# Shaping a minibinder against a YqcC family protein

The target is a YqcC family protein from Anaerobiospirillum, possibly a single domain of it.

Target sequence: MSKHHQHKKQHDRKAIAEHLQQLEDELHALELWGGSAKRPSDQVLAQLSPMGINEIEFHEWLEYVLVERFRELLEQELPLPDYMLVHTYAQEVYRGEWGKYRKLIGILQELDKLISIREAEQK

Starting 64-residue minibinder: MSEREKKRRLAKRILIAQLREMGDEELLREVLAGKSLREVVEKLIEKNPDMEQFIFDDEVLDDD

This is the structural model for those sequences.
Amino acid sequence: MSKHHQHKKQHDRKAIAEHLQQLEDELHALELWGGSAKRPSDQVLAQLSPMGINEIEFHEWLEYVLVERFRELLEQELPLPDYMLVHTYAQEVYRGEWGKYRKLIGILQELDKLISIREAEQK
Amino acid sequence: MSEREKKRRLAKRILIAQLREMGDEELLREVLAGKSLREVVEKLIEKNPDMEQFIFDDEVLDDD
């Protein structure tokens, strides 16, 4: 509530972890969460561009790349990126079906805000 | 239309949406004017290095 700015902005790691869980829960609700049994091999994942339209589905990218990477960074107490813009991908991938994916897109919007502390620092 | 061309068109739509959300009017004008996606993405990454992890596949960005 009162983090008025004694230091440079820092990530709210608890809120990020909570929203990663919300993302997982929503992917389950949409029947899109594949789990470990459906995970692409490490070789396939290593060949993906960090972002973009790859050979895997967007929801698979969310599960096996985005969620895994951020959970690893949080678990190992490593620096997070300070800018992210993923919800626009969801909006375009699910264009025409925004009613069905509204909650998923909203969770990604909150994650983008929680990660993107750089824009709040620039004037 | 090929799968690669479909992916490229989707990538362009996403890039436009990202540039609008960021408010980068200069890069937005460049992509709308038909500048190569690779050039626009490279400039985007120069301004925002952390986005390299969240940018399109090289294969999709090339015209080849």
């Amino acid at each position: 509530m009162s983090k008025h700015h004694q230091h440079k902005k820092q990530h709210d790691r608890k809120a990020i972890a909570e929203h990663l869980q919300q993302l997982e829960d929503e992917l389950h609700a949409l029947e899109l969460w594949g789990g470990s049994a459906k995970r692409p091999s490490d070789q396939v994942l290593a060949q993906l561009s960090p972002m973009g339209i790859n050979e895997i589905e967007f929801h698979e990218w969310l599960e096996y790349v985005l969620v895994e990477r951020f959970r690893e960074l949080l678990e190992q107490e490593l620096p997070l990126p300070d800018y992210m813009l993923v919800h626009t991908y969801a909006q375009e991938v699910y264009r025409g079906e925004w009613g069905k994916y509204r909650k998923l897109i909203g969770i990604l919007q909150e994650l983008d805000k929680l990660i993107s502390i750089r824009e709040a620092e620039q004037k | 239309m090929s799968e690669r061309e479909k992916k490229r068109r989707l990538a362009k739509r996403i890039l436009i949406a990202q540039l609008r959300e960021m408010g980068d009017e200069e890069l937005l004008r460049e992509v709308l004017a038909g500048k190569s996606l690779r050039e626009v993405v490279e400039k985007l990454i120069e301004k925002n290095p952390d986005m390299e992890q969240f940018i399109f596949d090289d294969e999709v960005l090339d015209d080849d």

The site spans a target helix carrying His87, Thr88, Tyr89 and Glu92, the loop from Pro81 to Leu85, and hydrophobic residues including Met51 and Trp61. All structures and outcomes here are computed, not measured. Each trial changes the binder's running best, and its changes carry forward only if they are predicted to improve binding.

## The first helix and the loops

Trial 1. Are methionine in place of Ala17 and asparagine in place of Glu21 affinity-enhancing, reducing or neutral?

Prediction: Affinity-reducing. Ala17 rests against target Thr88, and Glu21 against target Leu85 and His87. The variant cannot be placed reliably, so its contacts are unknown.

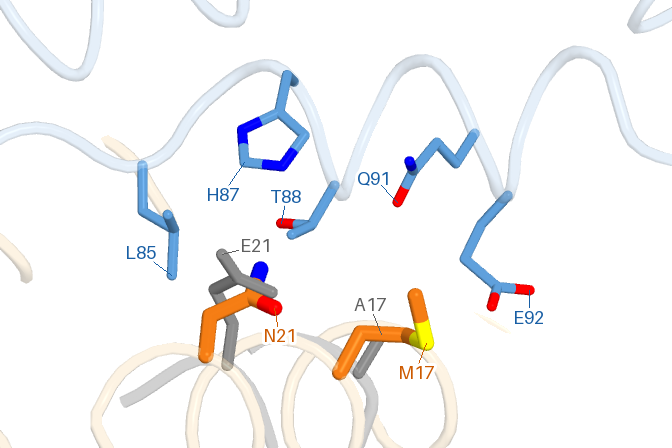
Methionine and asparagine (new, orange) replace Ala17 and Glu21 (old, gray) near target Leu85, His87 and Thr88 (blue). Each close-up shows one of several predicted models, with close polar atoms joined by dashes; the description keeps to bonds found in a majority of the models.

Trial 2. With methionine in place of Leu10 and tyrosine in place of Phe56, would the binder hold on more firmly?

Prediction: No, less firmly. Leu10 touches target Glu92, and Phe56 meets target Tyr89. No dependable bound structure emerges to explain the loss.

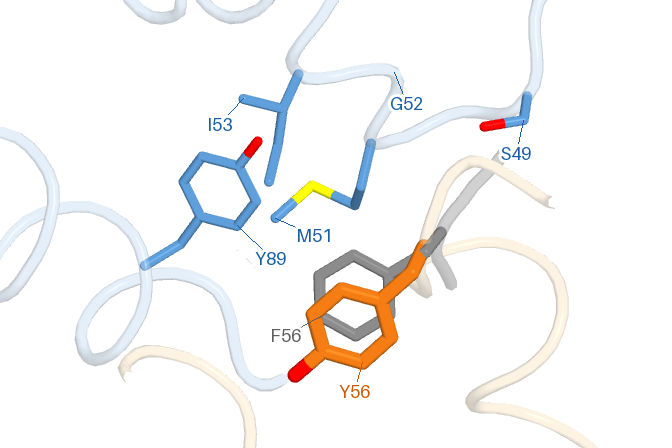
Tyrosine in place of Phe56, near target Met51, Ile53 and Tyr89.

Trial 3. Do histidine in place of Asn48 and proline in place of Asp57 weaken binding?

Prediction: No, they strengthen it, and both carry forward. These loop positions at most graze the target, before and after. Proline may stiffen its loop, but the contacts give no clear explanation.

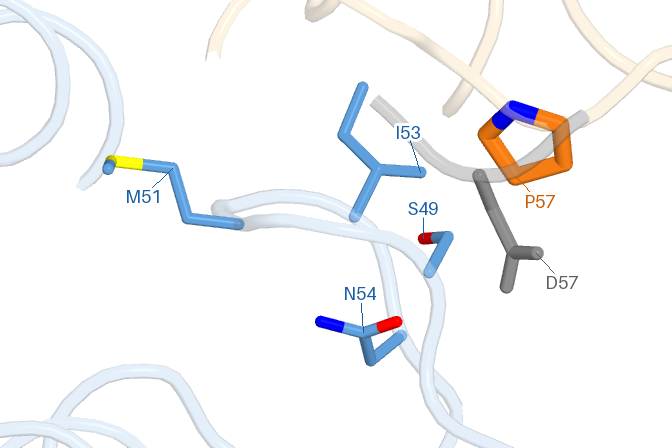
Proline in place of Asp57, near target Ser49 and Ile53.

Trial 4. Valine in place of Ile14, arginine in place of Lys35 and serine in place of Ile55: keep or toss?

Prediction: Keep; binding improves. The smaller Val14 leaves target Ile53 but retains Tyr89 and Glu92. Ser55 trades contact with target Pro50 for a backbone-to-backbone hydrogen bond with target Met51, while position 35 has no lasting contact either way. No single change can take the credit.

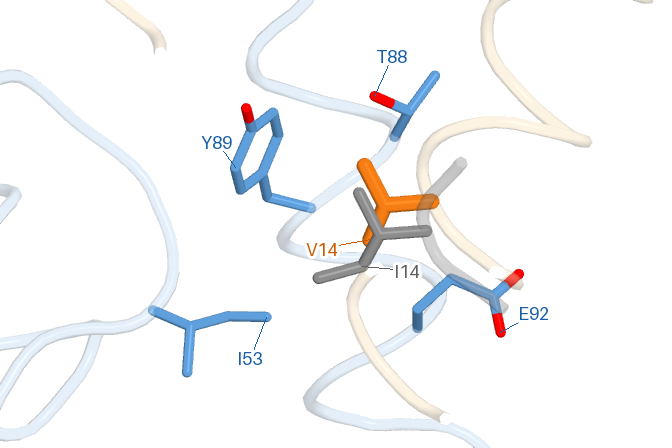
Valine in place of Ile14, near target Ile53, Tyr89 and Glu92.

Trial 5. Does arginine in place of Ala17 improve binding?

Prediction: Yes, and it joins the running best. Alanine reaches only target Thr88. Arginine also lies against target Gln91, Glu92 and Trp98, hydrogen-bonding to Gln91 and forming a salt bridge with Glu92. Its reach and positive charge apparently outweigh any repulsion from nearby target Arg95.

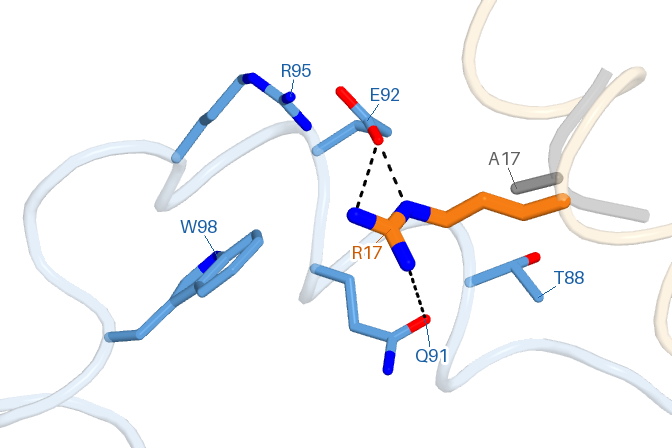
Arginine in place of Ala17, near target Gln91, Glu92 and Arg95.

## Around the target's loop and helix

Trial 6. Is the interaction likely to be reinforced by lysine in place of Glu52 and leucine in place of Gln53?

Prediction: Yes, likely reinforced, so both stay. Position 52 loses a glancing contact with target Pro50. Position 53 exchanges a hydrogen bond to target Arg69 for packing against target Pro81, whose nonpolar ring plausibly suits leucine.

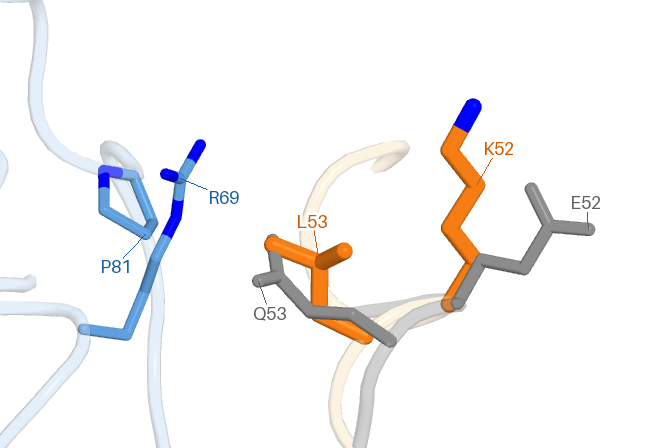
Lysine and leucine in place of Glu52 and Gln53, with target Arg69 and Pro81.

Trial 7. Are glycine in place of Met22 and aspartate in place of Phe56 affinity-enhancing, reducing or neutral?

Prediction: Strongly affinity-reducing. Glycine gives up methionine's contacts with target Tyr83 and Leu85. Aspartate hydrogen-bonds to target Tyr89 where phenylalanine packed against it. Lost hydrophobic contact at either position could be responsible.

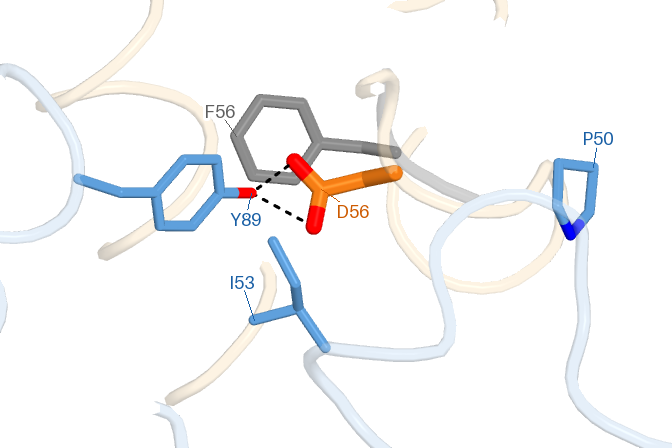
Aspartate in place of Phe56, near target Ile53 and Tyr89.

Trial 8. With glutamine in place of Val14 and isoleucine in place of Ser55, would the binder hold on more firmly?

Prediction: No, far less firmly. Val14 nestles among target Thr88, Tyr89 and Glu92, while Ser55 only brushes target Pro50. The variant has no trustworthy placement. Earlier designs accommodate Ile55, so the longer, polar glutamine is the likelier cause.

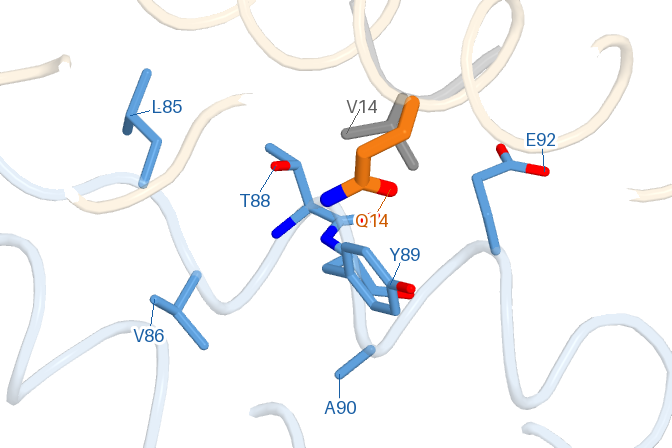
Glutamine in place of Val14, overlaid on the earlier design's pose near target Thr88, Tyr89 and Glu92.

## The binder's third helix

Trial 9. Do valine in place of Glu39 and lysine in place of Leu44 weaken binding?

Prediction: No, they strengthen it, and both enter the running best. Neither position consistently touches the target before or after, so contacts do not explain the gain.

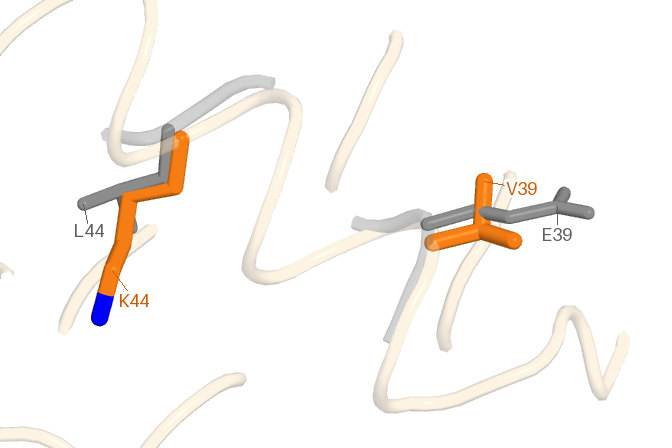
Valine and lysine in place of Glu39 and Leu44, with no target residue close enough to draw.

## Along target Pro81 to Glu92

Trial 10. Isoleucine in place of Glu21 and leucine in place of Met22: keep or toss?

Prediction: Toss; binding worsens sharply. Isoleucine touches target Leu85 but cannot make glutamate's hydrogen bond to target His87. Leucine only skims target Tyr83, whereas methionine covers both Tyr83 and Leu85. Hydrophobicity alone seems insufficient here.

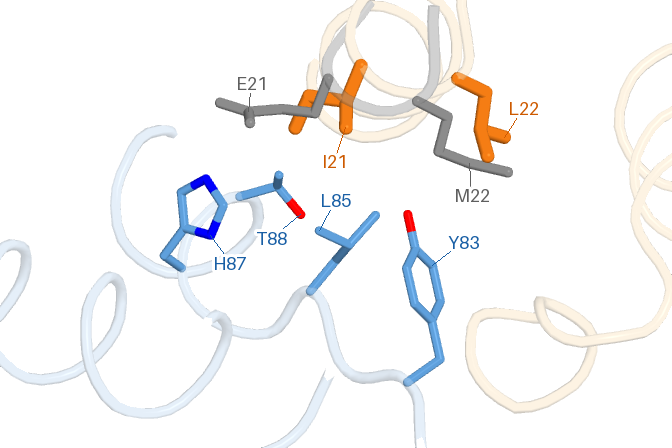
Isoleucine and leucine in place of Glu21 and Met22, near target Tyr83, Leu85 and His87.

Trial 11. Do phenylalanine in place of Met22, serine in place of Gly23 and alanine in place of Asp50 improve binding?

Prediction: No, they make it much worse. Phe22 keeps methionine's partners, and position 23 stays off the interface. Ala50 touches target Tyr83 but loses aspartate's contact with target Pro81 and its hydrogen bond to the target Asp82 backbone. That bond may matter, as may the one lost between binder Glu21 and target His87.

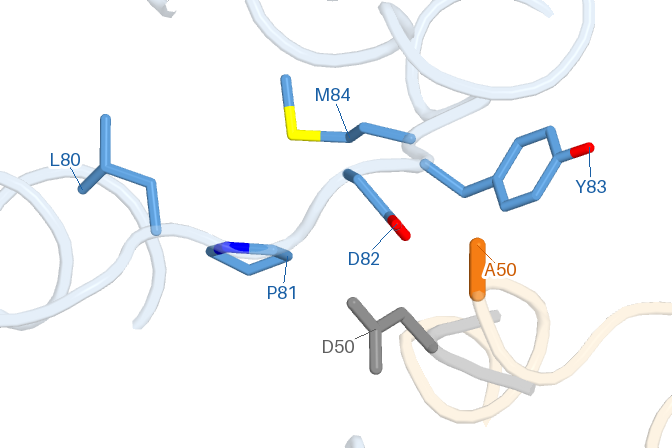
Alanine in place of Asp50, near target Pro81, Asp82 and Tyr83.

Trial 12. Is the interaction likely to be reinforced by phenylalanine in place of both Leu10 and Gln18, with glutamine in place of Phe54?

Prediction: No, likely badly undermined. Phe10 adds contact with target Tyr89, but Phe18 loses a hydrogen bond to target Thr88. Phe54 sits among target Met51, Trp61, Pro81, Met84 and Val86; glutamine retains only Met51, although it bonds to the target Leu85 backbone. Vacating this hydrophobic pocket probably contributes.

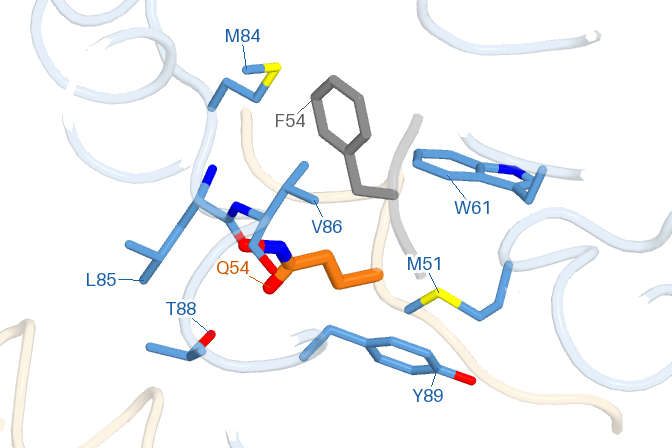
Glutamine in place of Phe54, near target Met51, Trp61 and Met84.

Trial 13. Are lysine in place of Asp50 and methionine in place of Ser55 affinity-enhancing, reducing or neutral?

Prediction: Strongly affinity-reducing. Lysine forms a salt bridge with target Asp82, but loses the bond to its backbone and approaches the target's positive Lys8 and Arg118. Met55 gains contacts with target Ile53, Phe58, Trp61 and Tyr89, while binder Phe54 loses Trp61. The new contacts may displace more useful ones.

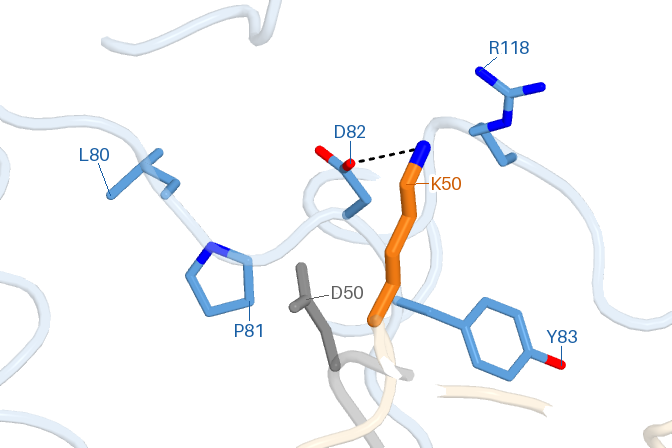
Lysine in place of Asp50, near target Asp82 and Arg118.

Trial 14. With glycine in place of Lys7, methionine in place of Arg17 and tyrosine in place of Phe54, would the binder hold on more firmly?

Prediction: No, far less firmly. Glycine loses contact with target Asn54. Met17 preserves arginine's packing but neither its hydrogen bond nor its salt bridge. Tyr54 loses target Met51 and Pro81, perhaps because its hydroxyl fits the pocket poorly. Any of these could contribute.

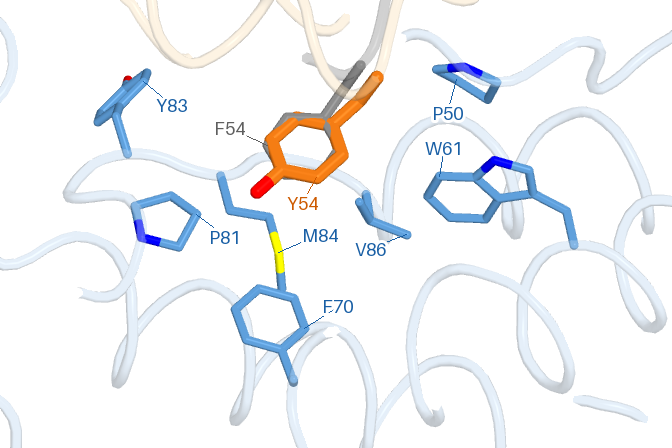
Tyrosine in place of Phe54, near target Trp61, Met84 and Val86.

Trial 15. Do methionine in place of Gln18 and leucine in place of binder Met51 weaken binding?

Prediction: Yes, greatly. Met18 adds contact with target Tyr89 but forfeits the hydrogen bond to target Thr88. Leu51 keeps target Tyr83 and loses Leu85. Glutamine's amide and the reach of methionine at position 51 may both be useful.

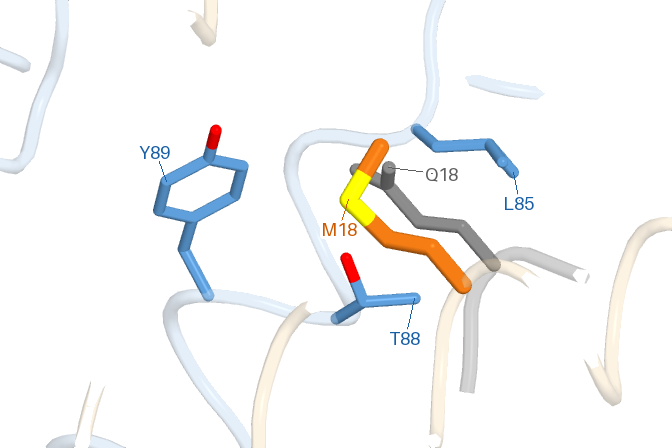
Methionine in place of Gln18, near target Leu85, Thr88 and Tyr89.

Trial 16. Serine in place of Gln18 and tyrosine in place of Phe56: keep or toss?

Prediction: Toss; binding worsens greatly. Serine still hydrogen-bonds to target Thr88 but lacks glutamine's packing against Leu85 and Thr88, suggesting that the bond alone may not suffice. Tyr56, which adds a hydrogen bond to target Tyr89 and loses target Asn54, could also be responsible.

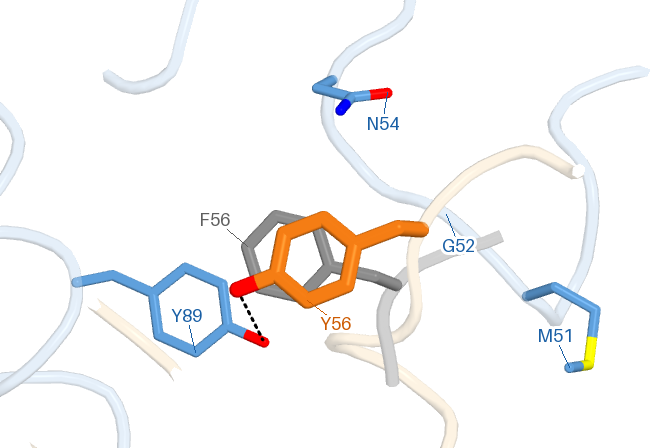
Tyrosine in place of Phe56, near target Asn54 and Tyr89.

Trial 17. Do glutamate in place of Arg17 and arginine in place of Lys52 improve binding?

Prediction: No, they make it much worse. Glu17 loses the hydrogen bond to target Gln91 and sets a negative charge beside target Glu92, where there was a salt bridge. Position 52 has little or no contact either way, so charge reversal is the likelier cause.

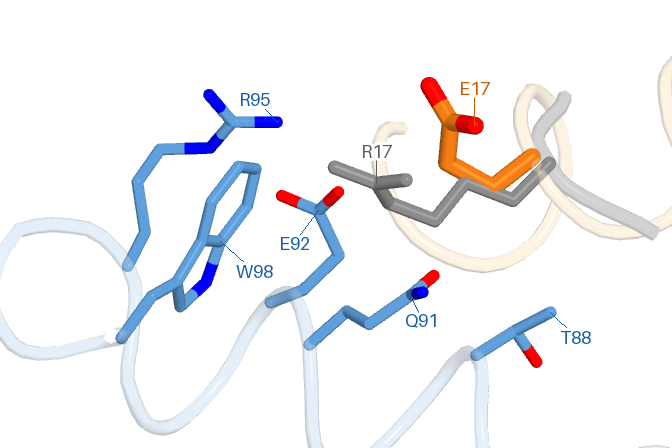
Glutamate in place of Arg17, near target Thr88, Gln91 and Glu92.

## The whole interface

The overall best is the design from trial 9, which accumulates the changes of trials 3, 4, 5, 6 and 9. Its interface is modelled with confidence, and its predicted binding is far better than the starting design's.

Final sequence: MSEREKKRRLAKRVLIRQLREMGDEELLREVLAGRSLRVVVEKKIEKHPDMKLFSFPDEVLDDD

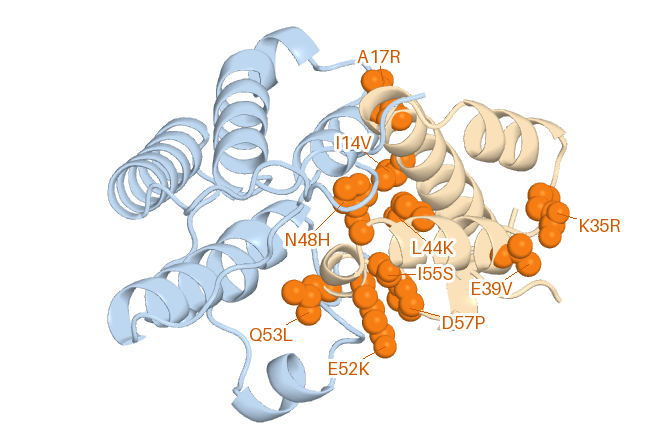
The final complex, with the target pale blue, the binder pale orange and side chains that differ from the start as orange spheres.

Along the binder's first helix, the predictions favor arginine at 17 to engage target Gln91 and Glu92, the only change tested alone. Less directly, they favor compact, nonpolar valine at 14, glutamine at 18 to both pack and bond with target Thr88, and glutamate at 21 for target His87.

Against the target's loop, they favor flexible methionines at binder positions 22 and 51 over target Tyr83 and Leu85, aspartate at 50 to bond with the target backbone, and leucine at 53 beside target Pro81. Phenylalanine is preferred at binder position 54, in the hydrophobic pocket, and at 56, against target Tyr89.

The predictions argue against a negative charge at 17, a positive one at 50, more polar side chains at 14, 54 or 56, and trading the hydrogen bonds at 18, 21 or 50 for nonpolar contact. Each of these warnings is inferred from changes made in combination.